An aspartate sits on an exposed strand of our target, an FDX-ACB domain-containing protein from Providencia, offering both its backbone and its carboxylate to a partner. Beside that strand lies a helix bearing leucines and basic side chains. We began with a 76-residue minibinder that laid one of its own strands along the target's and covered the neighboring surface with helices.

Here is the target: MKLEFKSVTALPEIDKSLKLPNVVVSMYMNSDDCNDELEIRFHIDDIENKTIREIHKKAEEKFIERLKLLRK

And here is the starting design: EIVLFLPEEDVKLRLPSFKSVKFYIEFLKSGKASERELLAISVIRKVADKNRGKFSGEQKQLLKEFEKEVFKSLNN

Predicted starting complex, target first:
Amino acid sequence: MKLEFKSVTALPEIDKSLKLPNVVVSMYMNSDDCNDELEIRFHIDDIENKTIREIHKKAEEKFIERLKLLRK
Amino acid sequence: EIVLFLPEEDVKLRLPSFKSVKFYIEFLKSGKASERELLAISVIRKVADKNRGKFSGEQKQLLKEFEKEVFKSLNN
């Protein structure tokens, strides 16, 4: 089994000052026998000023940080 | 397909089948899970546990074994 990045999807932002979740980030738990998807919503600052590569990198970092928090 | 939520945490889990739990148990027992994989599996267990009311008695029994293996792996 391997934890693999699937996607980042933007959500509508009505009020940026509230820092509400603005992305949906999905990761796979993949193997020949398993294809489960774990999806987390969170906020990425200044998303409109980032390249796609920067967004993906930040998304993966924050996803792992959220997993650490959720474990407890 | 099974879809589970931790809505207060903005988390959604999609499982094509409950058989994934058996595969997670065997993967944990193998000792081959990386730190990131163990972390994700521990969260998957938590999502399933919070939704245990949706599962049969046989599925609940498998979730107990899953819990045992996850906590065993986290303590190593």
């Amino acid at each position: 089994m391997k934890l693999e990045f699937k996607s980042v999807t933007a959500l509508p932002e009505i009020d940026k000052s509230l820092k509400l979740p603005n992305v949906v980030v999905s990761m796979y738990m993949n193997s020949d026998d398993c294809n489960d998807e774990l999806e987390i919503r969170f906020h990425i600052d200044d998303i409109e000023n980032k390249t796609i590569r920067e967004i993906h990198k930040k998304a993966e970092e924050k996803f792992i940080e959220r997993l650490k928090l959720l474990r407890k | 397909e099974i879809v589970l939520f931790l809505p207060e945490e903005d988390v959604k889990l999609r499982l094509p089948s409950f058989k994934s739990v058996k595969f997670y148990i065997e993967f944990l027992k193998s000792g081959k899970a990386s730190e990131r994989e163990l972390l994700a599996i521990s969260v998957i267990r938590k999502v399933a546990d919070k939704n245990r009311g949706k599962f049969s008695g046989e599925q609940k029994q498998l979730l107990k074994e899953f819990e045992k293996e996850v906590f065993k792996s986290l303590n190593n």

Every structure and every effect on binding here was computed, and none has been tested by experiment. Each trial changed the working design, meaning the best binder so far.

Trial 1 combined V11A, Y24L and L39K, and predicted affinity fell sharply. Binder Val11 had rested on target Ile40, binder Tyr24 had hydrogen-bonded to that aspartate, target Asp36, and binder Leu39 had lain against target Leu67, Lys68 and Arg71. The variant had no reliable placement. Lost packing, a lost hydroxyl and a lysine facing positive charges were all plausible causes.

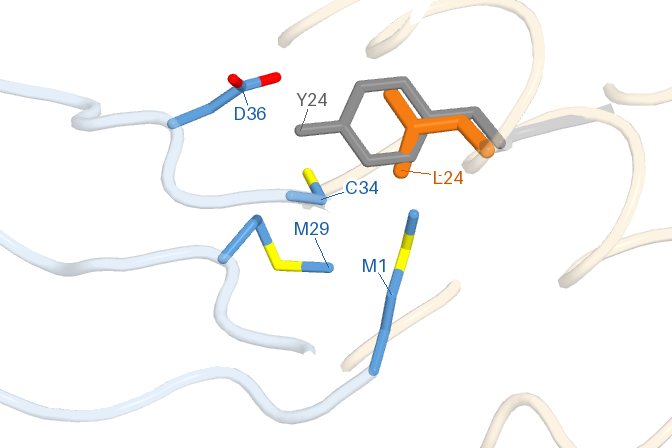
Y24L is laid onto the earlier pose near target Met1, Met29, Cys34 and Asp36, with the old side chain gray, the new one orange and target residues blue. Here and below, any dashes link polar atoms that lie close in one sampled model; the description keeps to bonds found in a majority of the models.

In trial 2, K12I with L13Q was strongly detrimental to modeled binding. Binder position 12 kept its backbone hydrogen bond to target Glu39, and binder Gln13 still touched target Leu38, although a polar amide presumably suited that leucine poorly. Binder Glu9 also let go of target Arg66 and Leu70.

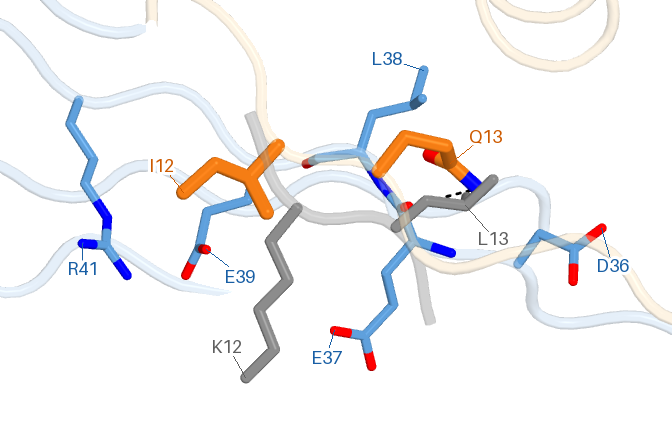
K12I and L13Q are shown with target Asp36, Glu37, Leu38, Glu39 and Arg41.

What Y24K and E37N produced in trial 3 was much weaker predicted binding. Binder Lys24 formed a salt bridge with target Asp36 but lost the ring's packing on target Met1, Met29 and Cys34. Binder Asn37 only grazed target Met1, where the glutamate had rested on target Lys2 and Met29, and the binder shifted. Charge pairing apparently could not make up for the lost surface.

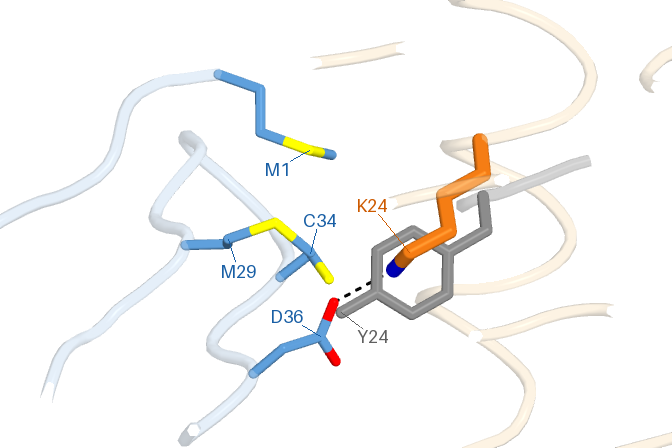
Y24K appears beside target Met1, Met29, Cys34 and Asp36.

Given K12Y, L15R and L39D in trial 4, affinity was expected to stay about the same. Binder Asp39 kept the leucine's neighbors and added a salt bridge to target Arg71, while binder Tyr12 preserved the backbone pairing. Binder Arg15 took over the salt bridge to target Glu37 from binder Arg14, which turned to target Glu39. Binder Asp10, however, lost its backbone bond to target Arg41. Gains and losses may have canceled, and the changes were not kept.

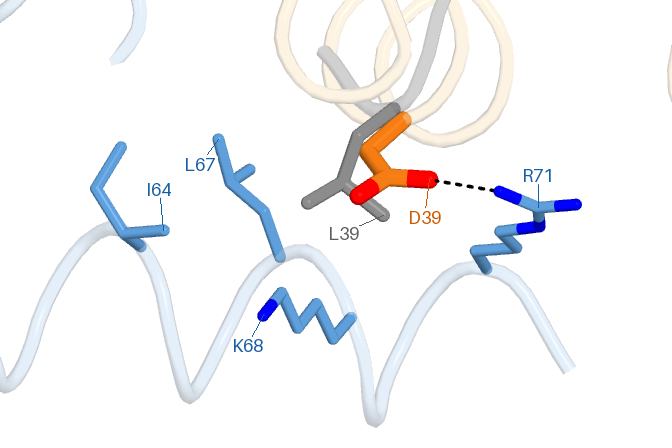
L39D is drawn with target Ile64, Leu67, Lys68 and Arg71.

With D10G, V11I and F23Y in trial 5, computed affinity stayed roughly where it was. Binder Gly10 held the backbone bond to target Arg41 without a side chain, and binder Ile11 reached target Leu70 as well as Ile40. Binder Tyr23 lay on target Asp33 as the phenylalanine had, while binder Glu9 lost its salt bridge. The starting sequence remained the working design.

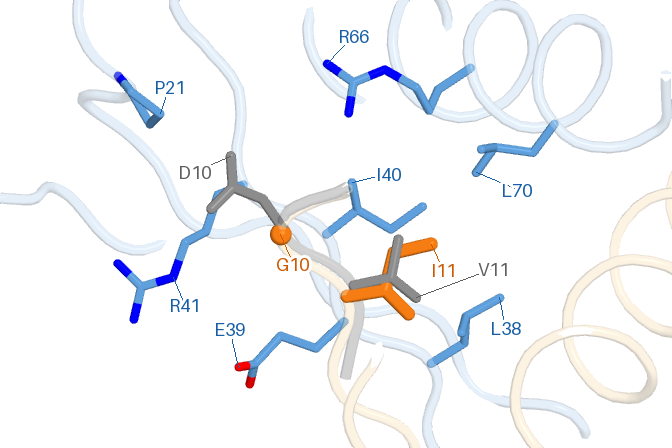
V11I and D10G are shown near target Ile40, Arg41, Arg66 and Leu70.

For predicted binding, V11T with F27Y in trial 6 was highly detrimental. No trustworthy complex emerged. Threonine is about the size of valine, but it would bring a hydroxyl against target Ile40, a plausible penalty. That effect could not be separated from the change at binder Phe27, which had covered target Met1.

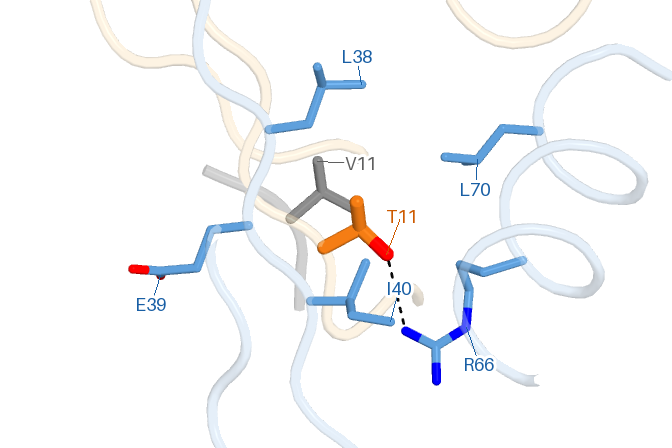
V11T appears with target Leu38, Glu39, Ile40, Arg66 and Leu70.

Trial 7 brought L15R, F23Y and K46A, which produced far weaker modeled binding. Binder Ala46 could not make the lysine's hydrogen bond to the backbone of target Leu70. Binder Arg15 scarcely reached target Asp36, and binder Tyr23 stayed on target Asp33. Since L15R and F23Y had each appeared in a neutral trial, suspicion fell on K46A, though it was not tested alone.

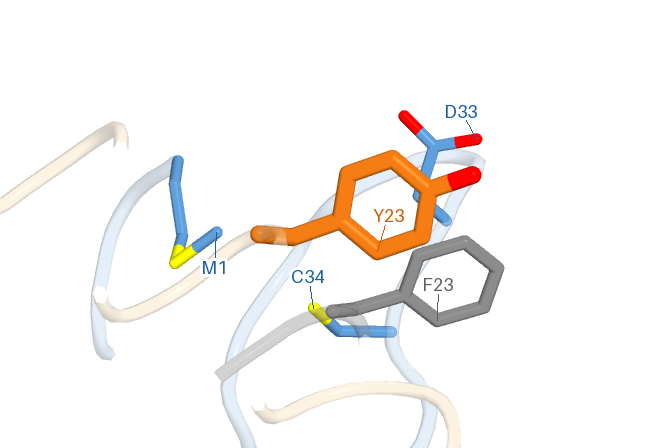
F23Y is drawn beside target Met1, Asp33 and Cys34.

After Y24M and R36K in trial 8, affinity was expected to decrease steeply. Of the tyrosine's partners, binder Met24 kept only target Met1, and it had no hydroxyl for target Asp36. Binder Lys36 still touched target Ile64 but lacked the arginine's salt bridge to target Glu60. Either loss could have mattered.

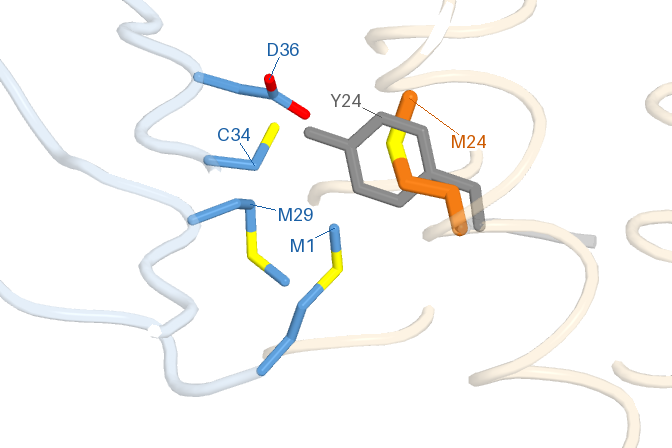
Y24M is shown among target Met1, Met29, Cys34 and Asp36.

With K12A, F27Y and S42D in trial 9, predicted affinity dropped a long way. Binder Lys12 had lain across target Glu39, binder Phe27 had met target Met1, and binder Ser42 had just brushed target Arg71. Alanine would remove side-chain packing along the strand, but with no dependable structure for the variant, the cause stayed open.

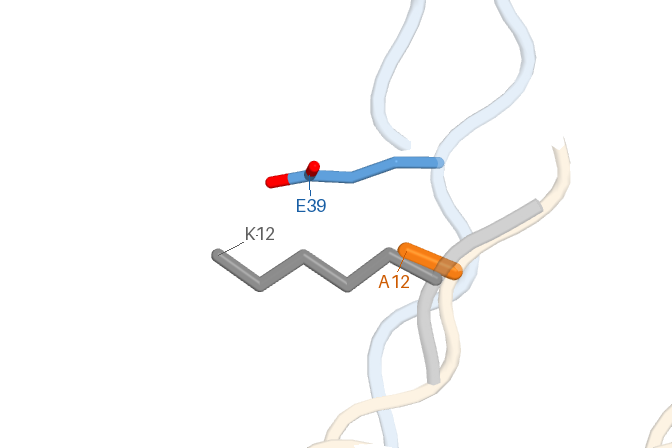
K12A appears opposite target Glu39.

In trial 10, K19N, F27Y and E37Q together were very damaging to computed binding. Again the binder could not be placed with confidence. Its Lys19 had had no stable partner, and the other changes were chemically modest ones near target Met1, Lys2 and Met29, so the old contacts did little to explain the loss.

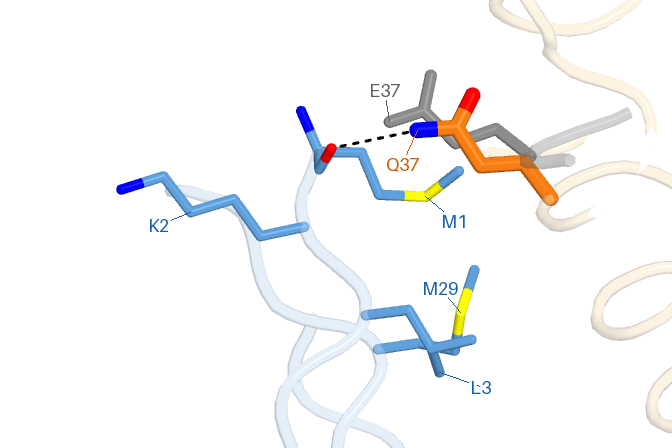
E37Q is drawn with target Met1, Lys2, Leu3 and Met29.

What F23M and I44L gave in trial 11 was much weaker predicted binding. Binder Met23 added target Met1 and Cys34 to its neighbors, and binder Leu44 reached target Leu38. Meanwhile, binder Leu15 came off target Asp36, binder Pro16 came off target Asn35, and binder Glu9 lost its salt bridge. New packing from the helices may have come at the strand's expense.

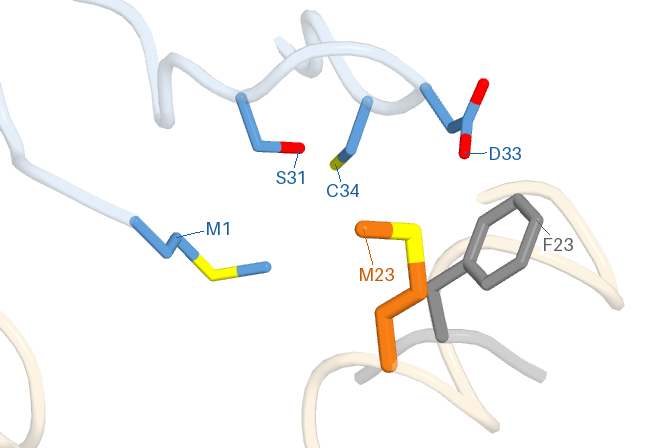
F23M is shown near target Met1, Ser31, Asp33 and Cys34.

Given F23W, E37A and L74D in trial 12, affinity was expected to decrease. The large ring of binder Trp23 spread over target Met1, Ser31, Asp33 and Cys34. But binder Ala37 hardly reached target Met29, and binder Asp74 gave up most of the leucine's contact with target Arg71, forming no salt bridge. Those losses perhaps outweighed the broader ring.

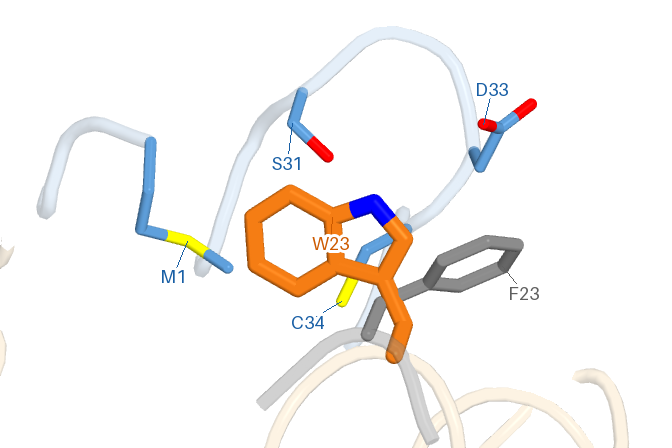
F23W appears with target Met1, Ser31, Asp33 and Cys34.

With L13E, L15I and R36P in trial 13, modeled affinity fell heavily. Binder positions 13 and 15 lost their hold on target Leu38 and Asp36, binder Pro36 lost the salt bridge to target Glu60, and the whole binder moved. Glutamate, like glutamine before it, probably suited target Leu38 badly, and proline may also have disturbed the binder's second helix.

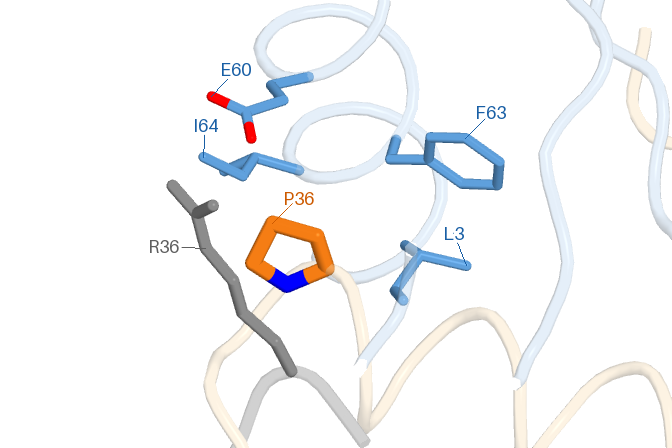
R36P is drawn beside target Leu3, Glu60, Phe63 and Ile64.

In trial 14, D10G, F27Y and S73A were beneficial for predicted binding, and all were carried into the working design. Binder Gly10 kept its backbone bond to target Arg41, binder Tyr27 stayed on target Met1, and binder Ala73 had no lasting target contact. Around them, binder Phe23 gained target Ser31, binder Arg36 gained target Leu3, and binder Glu37 traded target Lys2 and Met29 for Met1. These small rearrangements did not clearly explain the gain. Notice that F27Y had also been in several heavy losses: a group's outcome is no verdict on each member.

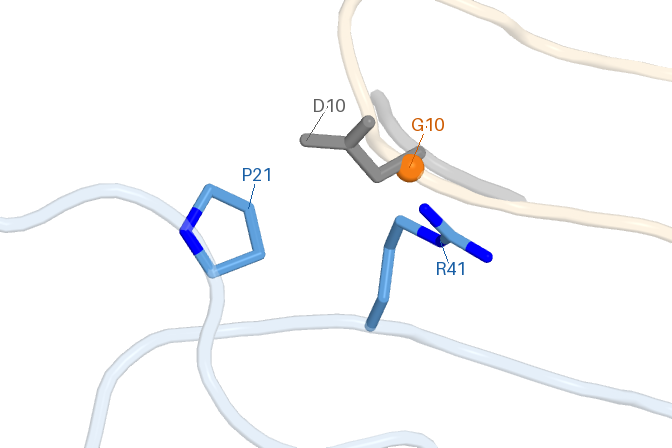
D10G is shown with target Pro21 and Arg41.

What R36W and V43W produced in trial 15 was far weaker computed binding. Binder Val43 had nestled among target Leu38, Leu67 and Leu70, and binder Arg36 had lain along target Leu3 and Ile64. The variant found no convincing fit, which suggested that tryptophan was too bulky at one or both sites.

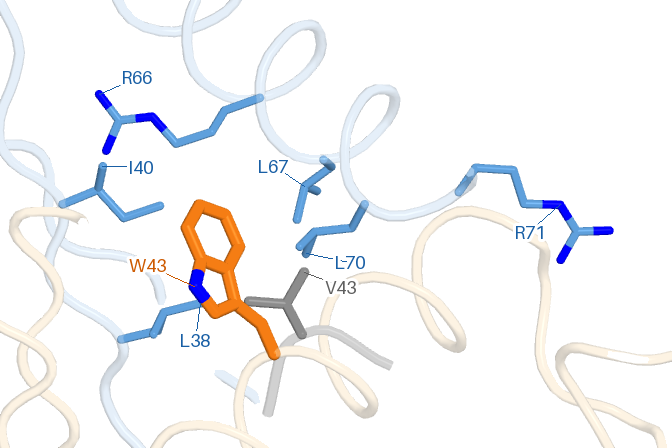
V43W appears among target Leu38, Ile40, Leu67, Leu70 and Arg71.

After Y27N, L39R and S42D in trial 16, affinity was expected to decrease greatly. The bound arrangement became uncertain. Asparagine removed the ring that had covered target Met1, and arginine brought positive charge toward target Lys68 and Arg71. Repulsion would fit the earlier loss with L39K and the tolerance of L39D. Still, S42D, next to target Arg71, had also been part of an earlier loss.

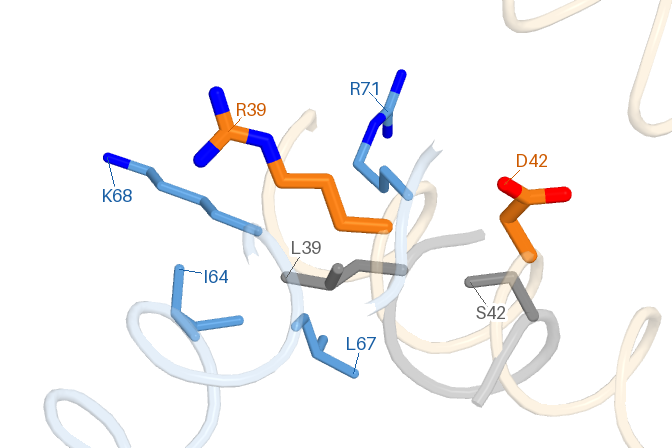
L39R and S42D are drawn with target Ile64, Leu67, Lys68 and Arg71.

With P16G and A40V in trial 17, predicted affinity rose, and both changes joined the working design. Binder Pro16 had simply leaned on target Asn35 and Asp36. Glycine is flexible and has the backbone NH that proline lacks, and its backbone now hydrogen-bonded to both residues, extending the strand pairing. Binder Val40 touched target Leu3 as well as Met29, and binder Tyr27 gained a hydrogen bond to the backbone of target Met1. Either change, or both, could have supplied the benefit.

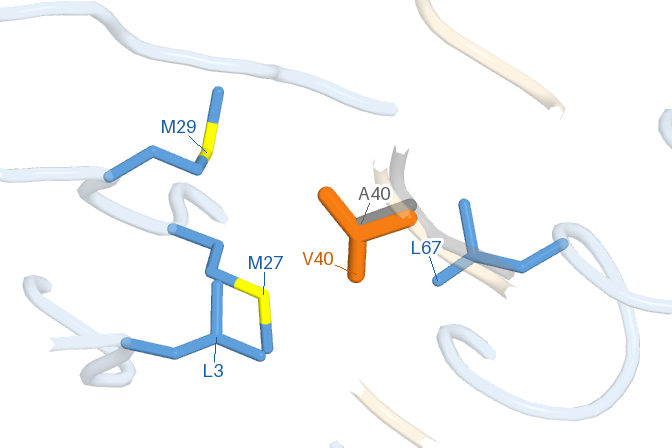
A40V is shown near target Leu3, Met27, Met29 and Leu67.

For modeled binding, E9Y with V43A in trial 18 was detrimental. Binder Tyr9 kept the backbone hydrogen bond to target Arg66 but replaced the salt bridge with packing. Binder Ala43 retained target Leu70 while losing target Leu67 and Arg71. Taken with the tryptophan variant, this suggested that binder position 43 preferred a medium-sized side chain.

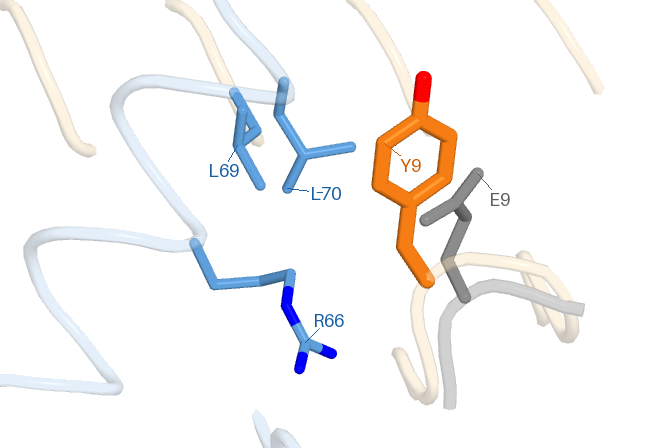
E9Y appears beside target Arg66, Leu69 and Leu70.

Trial 19 introduced R14F, L15F and Y24M, which produced much weaker predicted binding. Binder Phe14 kept its backbone pairing with target Glu37 but lost the salt bridge, and binder Phe15 made only glancing contact with target Asp36. Binder Met24 again lacked the hydrogen bond to that aspartate, and binder Gly16 lost its backbone bond to target Asn35. This end of the interface seemed to have loosened as a whole.

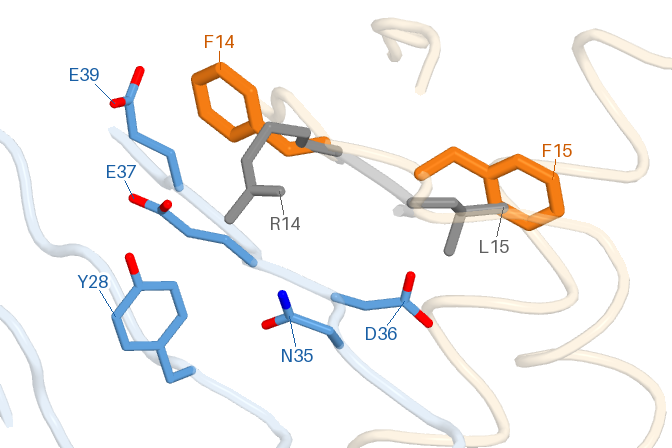
R14F and L15F are drawn with target Tyr28, Asn35, Asp36, Glu37 and Glu39.

The best design therefore carried D10G, P16G, F27Y, A40V and S73A. It was predicted to bind far better than the start, with a confidently modeled interface.

Here is its sequence: EIVLFLPEEGVKLRLGSFKSVKFYIEYLKSGKASERELLVISVIRKVADKNRGKFSGEQKQLLKEFEKEVFKALNN

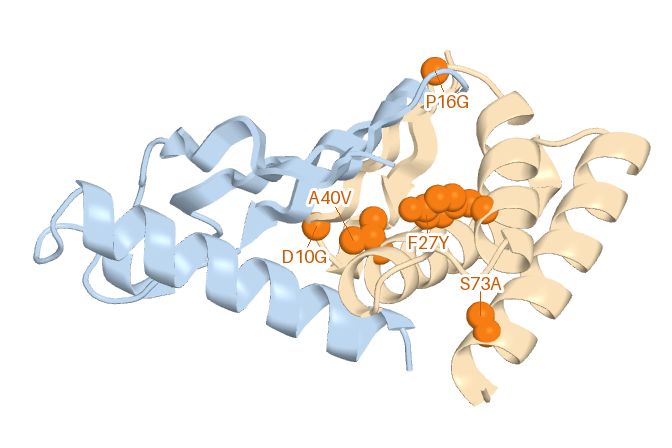
The whole final complex is shown with the target pale blue, the binder pale orange and the side chains that differ from the start as orange spheres.

So what did this target want? Because changes always came in groups, each preference is an inference. The predictions favored a binder strand paired through the backbone of positions 10, 12, 14 and 16 with target Arg41, Glu39, Glu37 and Asn35, with glycine serving at both ends. They favored hydrophobic side chains between those bonds: valine or isoleucine at binder position 11 against target Ile40, and leucine at binder position 13 against target Leu38. Binder Glu9 and Arg14 supplied opposite charges for target Arg66 and Glu37.

On the binder's helices, the predictions favored Tyr24, whose ring packed while its hydroxyl met target Asp36, and aromatic side chains at positions 23 and 27 around target Met1. They favored valines at binder positions 40 and 43 for the hydrophobic surface, and binder Lys46 reaching the backbone of target Leu70. They disfavored variants with polar side chains at binder positions 11 or 13, alanine at 11, any tested replacement of Tyr24, positive charge at 39, aspartate at 42, or a side chain much larger or smaller than valine at 43.